Client: My target is acetolactate synthase from Eubacteriales, possibly just one domain of it, and my binder is a nanobody.

Target sequence: MIIKQLSVFVENKKGKLGFITEKLAENDVDISALSLADTTDFGVLRLIVDKPDVAYRALMESGVVVRISDVVAVAMDDVPGGVSSALKVLNDKDIGIEYVYACVGKTPGKALMVIKPDELDRAEAELYQAGYGKISPADIYRI

Starting nanobody: EVQLVESGGGVVQPGGSLRLSCVASRIGYKLKMVAWYRQTPGNQRDWLATILSDGFPGYADSVKGRFTVSRDNAKNTVYLQMNSLRPEDTALYYCRDEDRGYWGQGTLVTVSS

A model of the two together, with the target as the first chain:
Amino acid sequence: MIIKQLSVFVENKKGKLGFITEKLAENDVDISALSLADTTDFGVLRLIVDKPDVAYRALMESGVVVRISDVVAVAMDDVPGGVSSALKVLNDKDIGIEYVYACVGKTPGKALMVIKPDELDRAEAELYQAGYGKISPADIYRI
Amino acid sequence: EVQLVESGGGVVQPGGSLRLSCVASRIGYKLKMVAWYRQTPGNQRDWLATILSDGFPGYADSVKGRFTVSRDNAKNTVYLQMNSLRPEDTALYYCRDEDRGYWGQGTLVTVSS
Repeated sequence: MIIKQLSVFVENKKGKLGFITEKLAENDVDISALSLADTTDFGVLRLIVDKPDVAYRALMESGVVVRISDVVAVAMDDVPGGVSSALKVLNDKDIGIEYVYACVGKTPGKALMVIKPDELDRAEAELYQAGYGKISPADIYRI
Repeated sequence: EVQLVESGGGVVQPGGSLRLSCVASRIGYKLKMVAWYRQTPGNQRDWLATILSDGFPGYADSVKGRFTVSRDNAKNTVYLQMNSLRPEDTALYYCRDEDRGYWGQGTLVTVSS
């Protein structure tokens, strides 16, 4: 399933994560998944939220530079090898993967995986055909 | 294995502009997350700007408003546009592939009156 992701640079890490999460809470935005790709000099915060347009506006009006992008969400059984099996589908089809992160899904016994593939629509189609197409908004978001 | 290659450095007067380019040495190696750094003699490399694969940029406070990082994915090239250059911008400029840690050899920028 193609979903929206927020991306934010975190160049001054002290207090910025707290500020971002507080702004989202003030606007009744729920965070489903969060990933921080961190280096010595900067970080990239990636967020899956229930109201991406509200979150974007709230952060932008607060002076935070933010990007909305499309990513693929996959729900799978929360068992050893689940992530590896889904990634193998894309590798077998020679679809590049820029990054991936996983979290506890909203549905008990399921994990949520977020993938940024090189070919978005093709990756979604291949994952659907491999049996990862049974995902709904309730697996991702608090409804 | 893979090196990045910077170009576009040179000598410029204060207030001038330069555009640096960054490419990969290996044909077919796709640049994804790329950052620009600079180094003066006797100092560590300073981070300047980063661009994500989709063109989303981030900047250090020291260069916000003067430097712009951009990319042309069809040419597999990342750029650093440097405006309103000052003598303190004189340095060796590097690009880096942040996914694999590949560096370039650097391109020299000299800002002098």

How does the starting design sit?

Consultant: All structures and outcomes here are computed, so each verdict reflects a predicted interface rather than a measured affinity. Residues are numbered sequentially along each chain, not by an antibody scheme.

The nanobody lays CDR2 across the target's strands. Its Thr50 rests on target Phe9 and Phe42, its Leu52 on Phe9 and Val44, and its Phe56 on Ser7, Phe9, Val65, Val66 and Arg67. Binder Met33, Trp47 and Glu98 also gather around target Phe42. Binder Lys32, Asp54 and Lys64 form salt bridges with target Asp118, Arg67 and Glu11, respectively. Both chains have a Glu98, and the target's takes a hydrogen bond from binder Ser53.

Client: Call the best design so far the template. What does Leu52Gln/Gly58Pro, in CDR2, do to it?

Consultant: Predicted binding is greatly reduced, and the template stays. Binder Leu52 covers target Phe9 and Val44 while Gly58 grazes Phe9, but the variant cannot be placed reliably. Glutamine brings a polar amide to a greasy patch, and proline restricts the backbone. Either could be responsible.

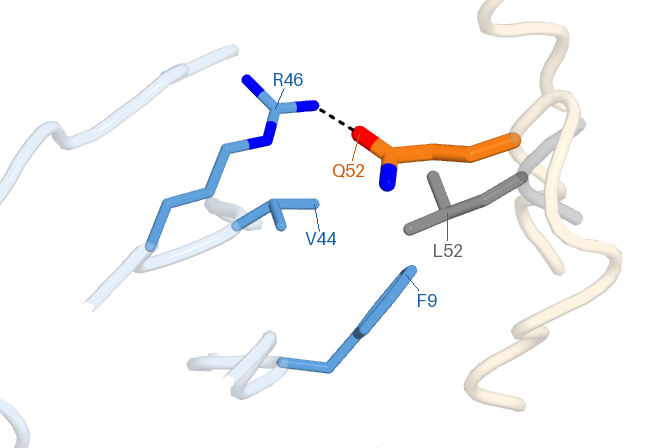
Leu52Gln beside target Phe9, Val44 and Arg46, with the old side chain gray, the new one orange and target residues blue. The close-ups each come from a single predicted structure, whose polar contacts are dashed; only those that persist from model to model count as bonds in the text.

Client: What about Phe56Tyr/Pro57Met, in the same loop?

Consultant: That variant is far less likely to bind, by the model, and is dropped. In the template, Phe56 lies against target Ser7, Phe9 and the Val65 to Arg67 stretch, with Pro57 just brushing Phe9. No dependable arrangement emerges for the variant. The added hydroxyl may fit poorly, or losing proline may loosen the loop, but the two changes cannot be separated here.

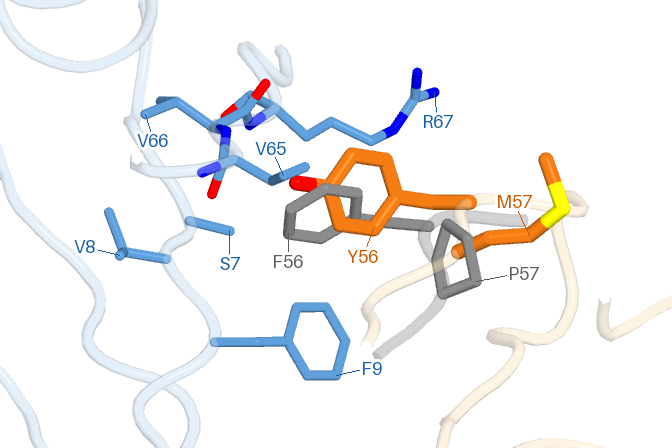
Phe56Tyr/Pro57Met with target Ser7, Val8, Phe9, Val65, Val66 and Arg67.

Client: How does Lys32Arg, in CDR1, fare?

Consultant: It is predicted to strengthen binding and becomes the template. Like lysine, arginine lies against target Glu98 and pairs with Asp118, but it adds a hydrogen bond to the backbone of target Ile97. Its flat head, with several hydrogen-bond donors, may suit this polar edge better than a single amine. The gain comes despite binder Asp99 now sitting near the similarly charged target Glu98.

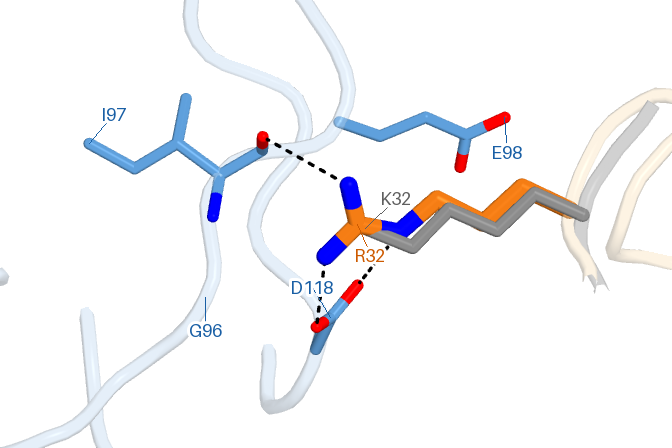
Lys32Arg with target Gly96, Ile97, Glu98 and Asp118.

Client: And Met33Phe/Pro57Tyr, spanning CDR1 and CDR2?

Consultant: The calculation strongly disfavors it, so neither change is kept. Binder Phe33 retains methionine's contact with target Phe42 and also reaches Val44, while Tyr57 remains peripheral, skimming Val65. Other contacts appear, including binder Trp47 against target Phe9, though Leu52 leaves that ring. These contacts do not explain so large a drop.

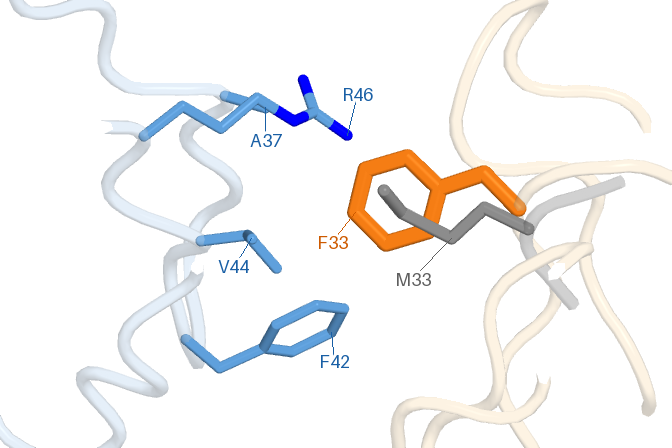
Met33Phe with target Ala37, Phe42, Val44 and Arg46.

Client: What happens with Thr50Met, in CDR2?

Consultant: Predicted binding is essentially unchanged, and the template keeps threonine. The longer methionine still touches target Phe9 and Phe42 and extends to Val44. Meanwhile binder Trp47 takes over from Leu52 against Phe9, so the hydrophobic contact may simply be redistributed.

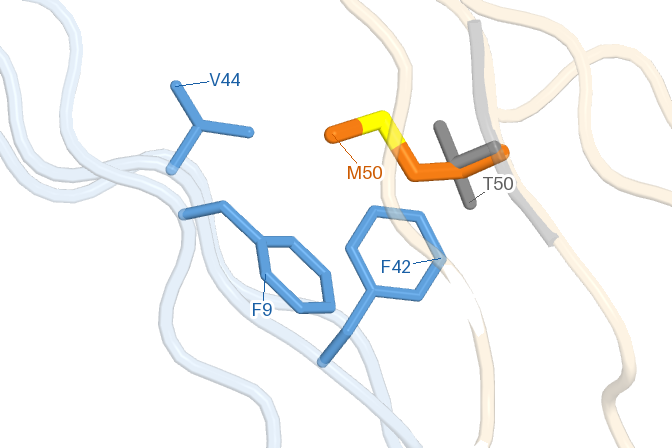
Thr50Met with target Phe9, Phe42 and Val44.

Client: What does Gly58Pro do by itself?

Consultant: It is predicted to weaken binding severely and is discarded. Binder Gly58 hardly meets target Phe9, yet with proline the model finds no convincing placement. The loop may need glycine's backbone freedom or its lack of bulk. This change could account for the earlier Leu52Gln/Gly58Pro result, which leaves the effect of Leu52Gln unknown.

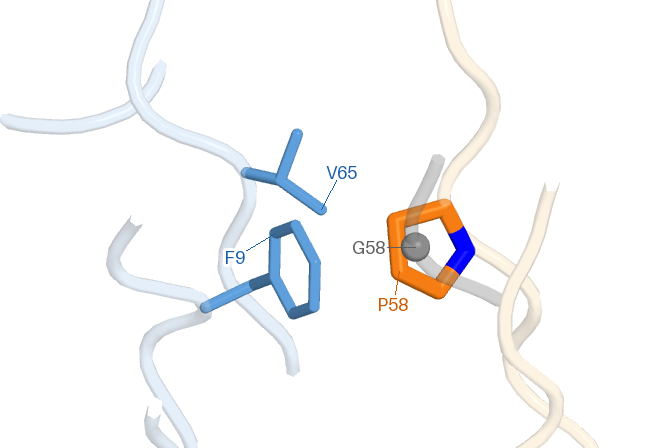
Gly58Pro with target Phe9 and Val65.

Client: And Gly55Leu, also in CDR2?

Consultant: By the model, this variant is much less likely to bind, so glycine stays. Binder Gly55 has only glancing contact with target Arg67, and the leucine variant has no trustworthy bound structure. Glycine often allows tight turns that strain other residues, which may be its role here.

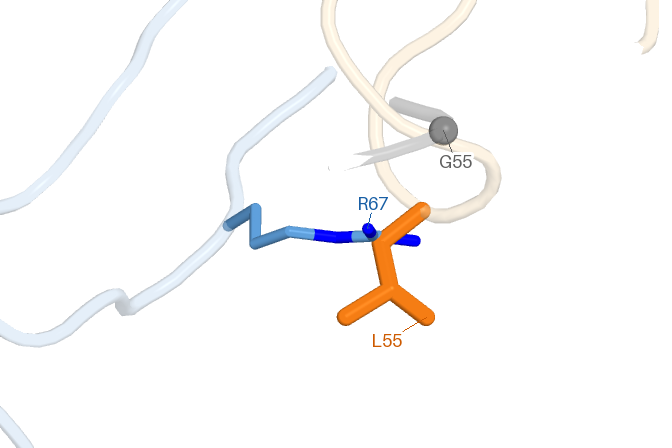
Gly55Leu, laid onto the template's pose, near target Arg67.

Client: How about Ser53Lys, earlier in that loop?

Consultant: Predicted binding is reduced, and the change is left out. Serine's hydrogen bond to target Glu98 gives way to a lysine that leans on that residue and forms a salt bridge with Asp118. Binder Arg32 loses its own contact with target Glu98. A long side chain may crowd this spot, costing more than the new charge pair returns.

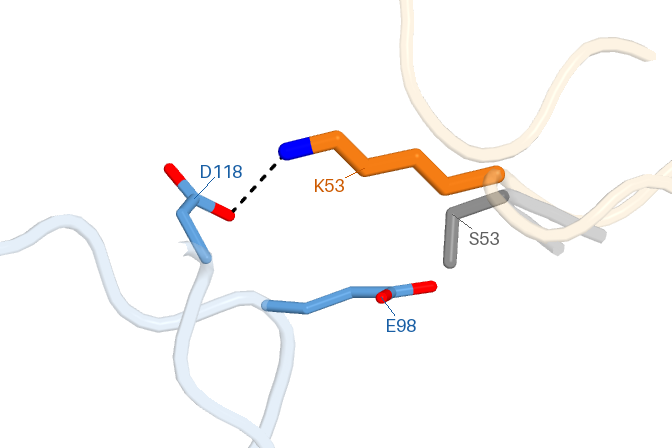
Ser53Lys with target Glu98 and Asp118.

Client: What does the model make of Gly58Asn?

Consultant: It is heavily disfavored, and the template stands. Glycine's faint contact with target Phe9 has no counterpart to inspect, because the variant's position is uncertain. Asparagine tolerates many backbone shapes that proline cannot, so the two results together suggest that binder position 58 has little room for a side chain, or needs a shape peculiar to glycine.

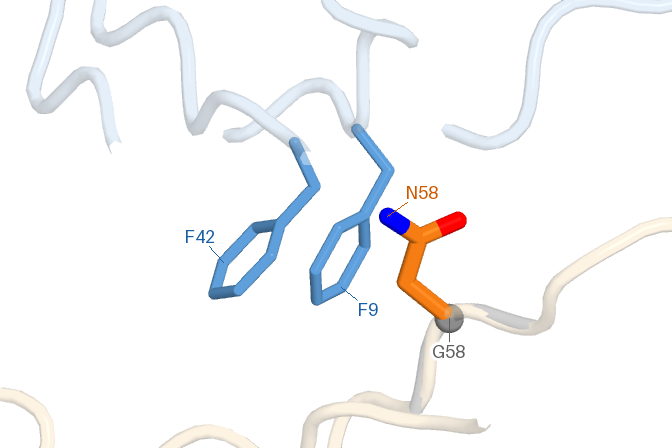
Gly58Asn, laid onto the template's pose, near target Phe9 and Phe42.

Client: What about Thr50Met/Phe56Leu, both in CDR2?

Consultant: Predicted binding is improved, and both changes join Arg32 in the template. Binder Met50 covers target Phe9 and Phe42, as threonine does. Leu56 keeps all of phenylalanine's partners and adds target Val8. Nearby, binder Trp47 replaces Leu52 against Phe9, Pro57 settles on Val65, and Asp54 trades its Arg67 salt bridge for a hydrogen bond to Ser7. The binder's Glu98 eases away from Phe42.

Since Thr50Met alone is neutral, Phe56Leu appears to make the difference, although it may depend on Met50. A smaller hydrophobic side chain perhaps lets the loop seat more snugly on the strands.

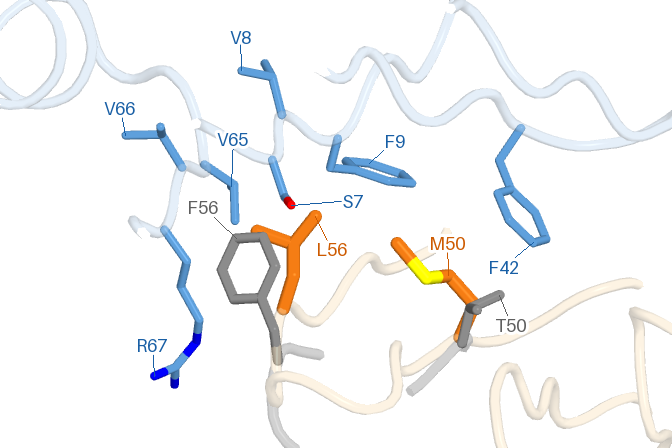
Thr50Met/Phe56Leu with target Ser7, Val8, Phe9, Phe42, Val65, Val66 and Arg67.

Client: How does Pro57Phe compare with that template?

Consultant: It is about equally likely to bind, by the model, so proline remains. Either residue rests against target Val65, and in the variant binder Leu56 also reaches Val44. The larger ring seems to be accommodated without adding much.

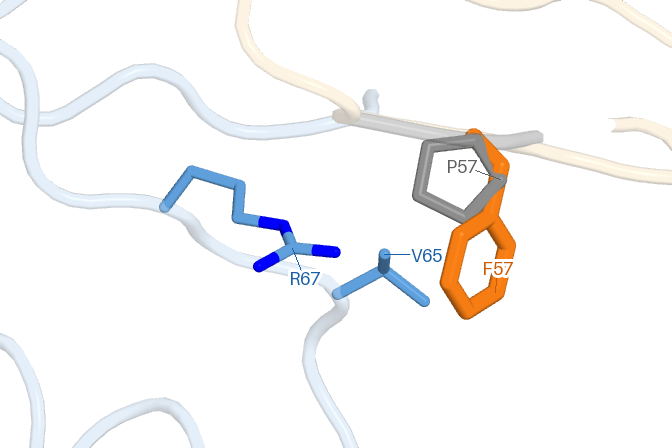
Pro57Phe with target Val65 and Arg67.

Client: And Tyr59Ile, at the end of CDR2?

Consultant: The calculation has no real preference, and tyrosine is retained. Both side chains only skirt target Phe9 and Glu11, which probably explains the tolerance. Binder Lys30 gains a hydrogen bond to the backbone of target Asp118, with no evident benefit.

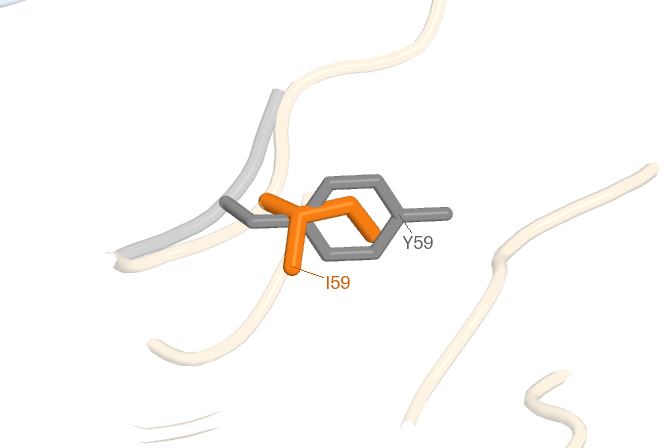
Tyr59Ile, with no target residue close enough to be drawn.

Client: What does Ser53Thr do?

Consultant: Predicted binding holds about level, so the template keeps serine. Threonine makes the same hydrogen bond to target Glu98. A short side chain with a hydroxyl seems sufficient, with or without the extra methyl group.

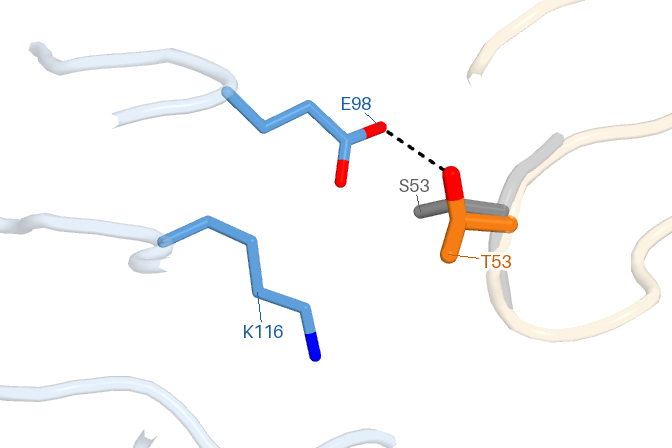
Ser53Thr with target Glu98 and Lys116.

Client: Back in CDR1, what about Arg32His?

Consultant: It is predicted neither to strengthen nor to weaken binding appreciably, and arginine stays. Histidine still lies against target Glu98 and replaces the Asp118 salt bridge with a hydrogen bond. The bond to the Ile97 backbone disappears, as does binder Pro57's packing against target Val65. Neither that backbone bond nor the salt bridge therefore looks essential in this template. A flat side chain that donates a hydrogen bond to Asp118 may be enough.

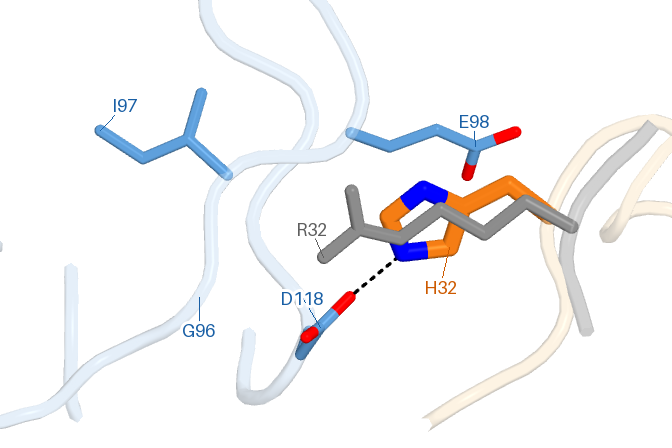
Arg32His with target Gly96, Ile97, Glu98 and Asp118.

Client: And Glu98Val, in the binder's CDR3?

Consultant: This variant is more likely to bind, by the model, and is the new template. The glutamate only brushes target Thr39 and Phe42, whereas valine sits against the Phe42 ring. Binder Tyr37, in the framework, also gains a hydrogen bond to target Asp41. A compact nonpolar group plausibly suits the aromatic surface, and removing a negative charge may ease the approach to the acidic loop beside it.

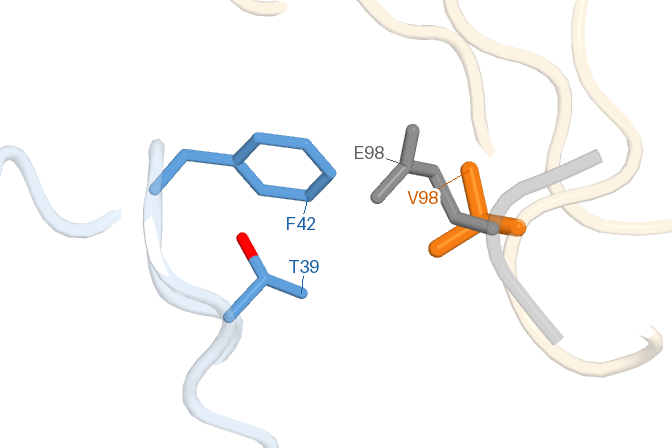
Binder Glu98Val with target Thr39 and Phe42.

Client: How does Ser53Glu fare?

Consultant: It is disfavored by the calculation and set aside. Glutamate touches target Glu98 and Lys116, but replaces serine's hydrogen bond with two negative charges close together. Binder Asp54 also loses its packing against target Arg67, although Lys30 gains a salt bridge with Asp118. Repulsion probably contributes, but since lysine also reduces predicted binding here, length or the missing hydroxyl may be the shared cause.

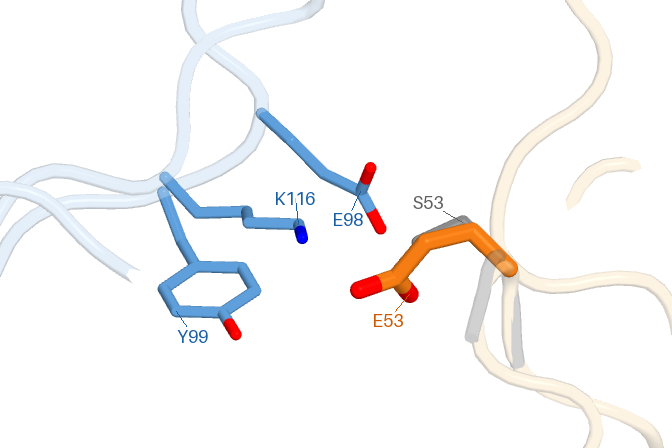
Ser53Glu with target Glu98, Tyr99 and Lys116.

Client: What about Pro57Thr?

Consultant: Predicted binding is much the same, and the template is kept. Proline and threonine both make only marginal contact with target Phe9 and Val65. Together with Pro57Phe, this suggests that the loop does not depend on proline's rigidity at this position.

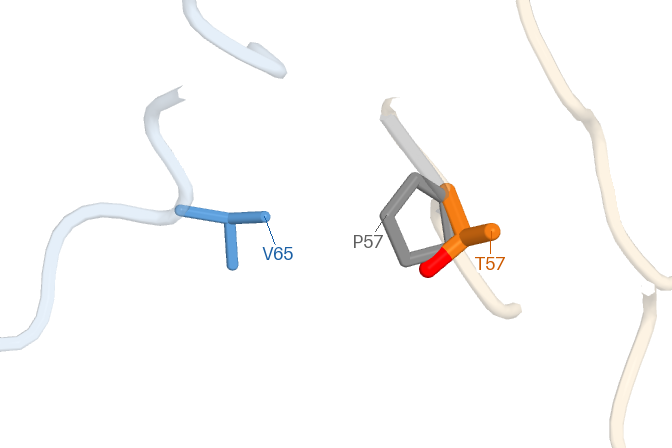
Pro57Thr with target Val65.

Client: Which design comes out best overall?

Consultant: The one carrying Lys32Arg/Thr50Met/Phe56Leu/Glu98Val. By the model it is far more likely to bind than the starting design, and its interface is predicted with confidence.

Final nanobody: EVQLVESGGGVVQPGGSLRLSCVASRIGYKLRMVAWYRQTPGNQRDWLAMILSDGLPGYADSVKGRFTVSRDNAKNTVYLQMNSLRPEDTALYYCRDVDRGYWGQGTLVTVSS

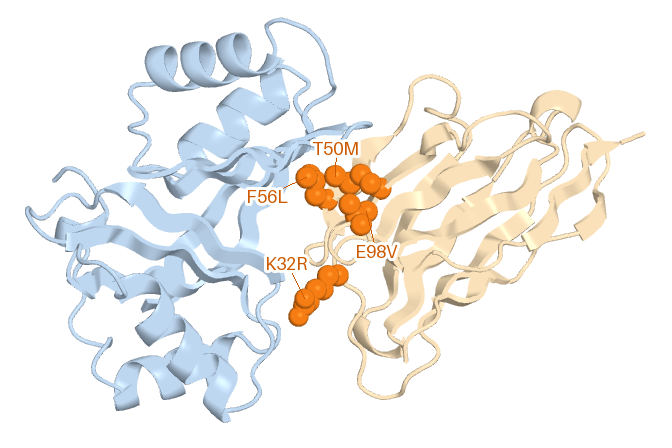
The whole final complex, with the target pale blue, the binder pale orange and side chains that differ from the start as orange spheres.

Client: So what does this target want from a binder?

Consultant: The predictions favor hydrophobic cover over target Phe9, Phe42 and Val44, supplied by binder Met33, Trp47, Met50, Leu52 and Val98. Valine is preferred to glutamate at binder position 98. Alongside Met50, leucine is preferred to phenylalanine at 56, where it spans target Ser7 to Phe9 and Val65 to Arg67.

Around that core, they favor arginine or histidine at binder position 32, facing target Asp118, and serine or threonine at 53, facing target Glu98. In the final model, binder Asp54 also bonds to target Ser7 and Ser69, Tyr37 to Asp41 and Lys64 to Glu11, though no variant tests these. Binder positions 57 and 59 tolerate the single changes tried.

The predictions argue against replacing binder Gly55 or Gly58, however little they touch the target, and against a long side chain of either charge at 53. Phe56Tyr/Pro57Met and Met33Phe/Pro57Tyr are disfavored as pairs, with the responsible change unresolved in each.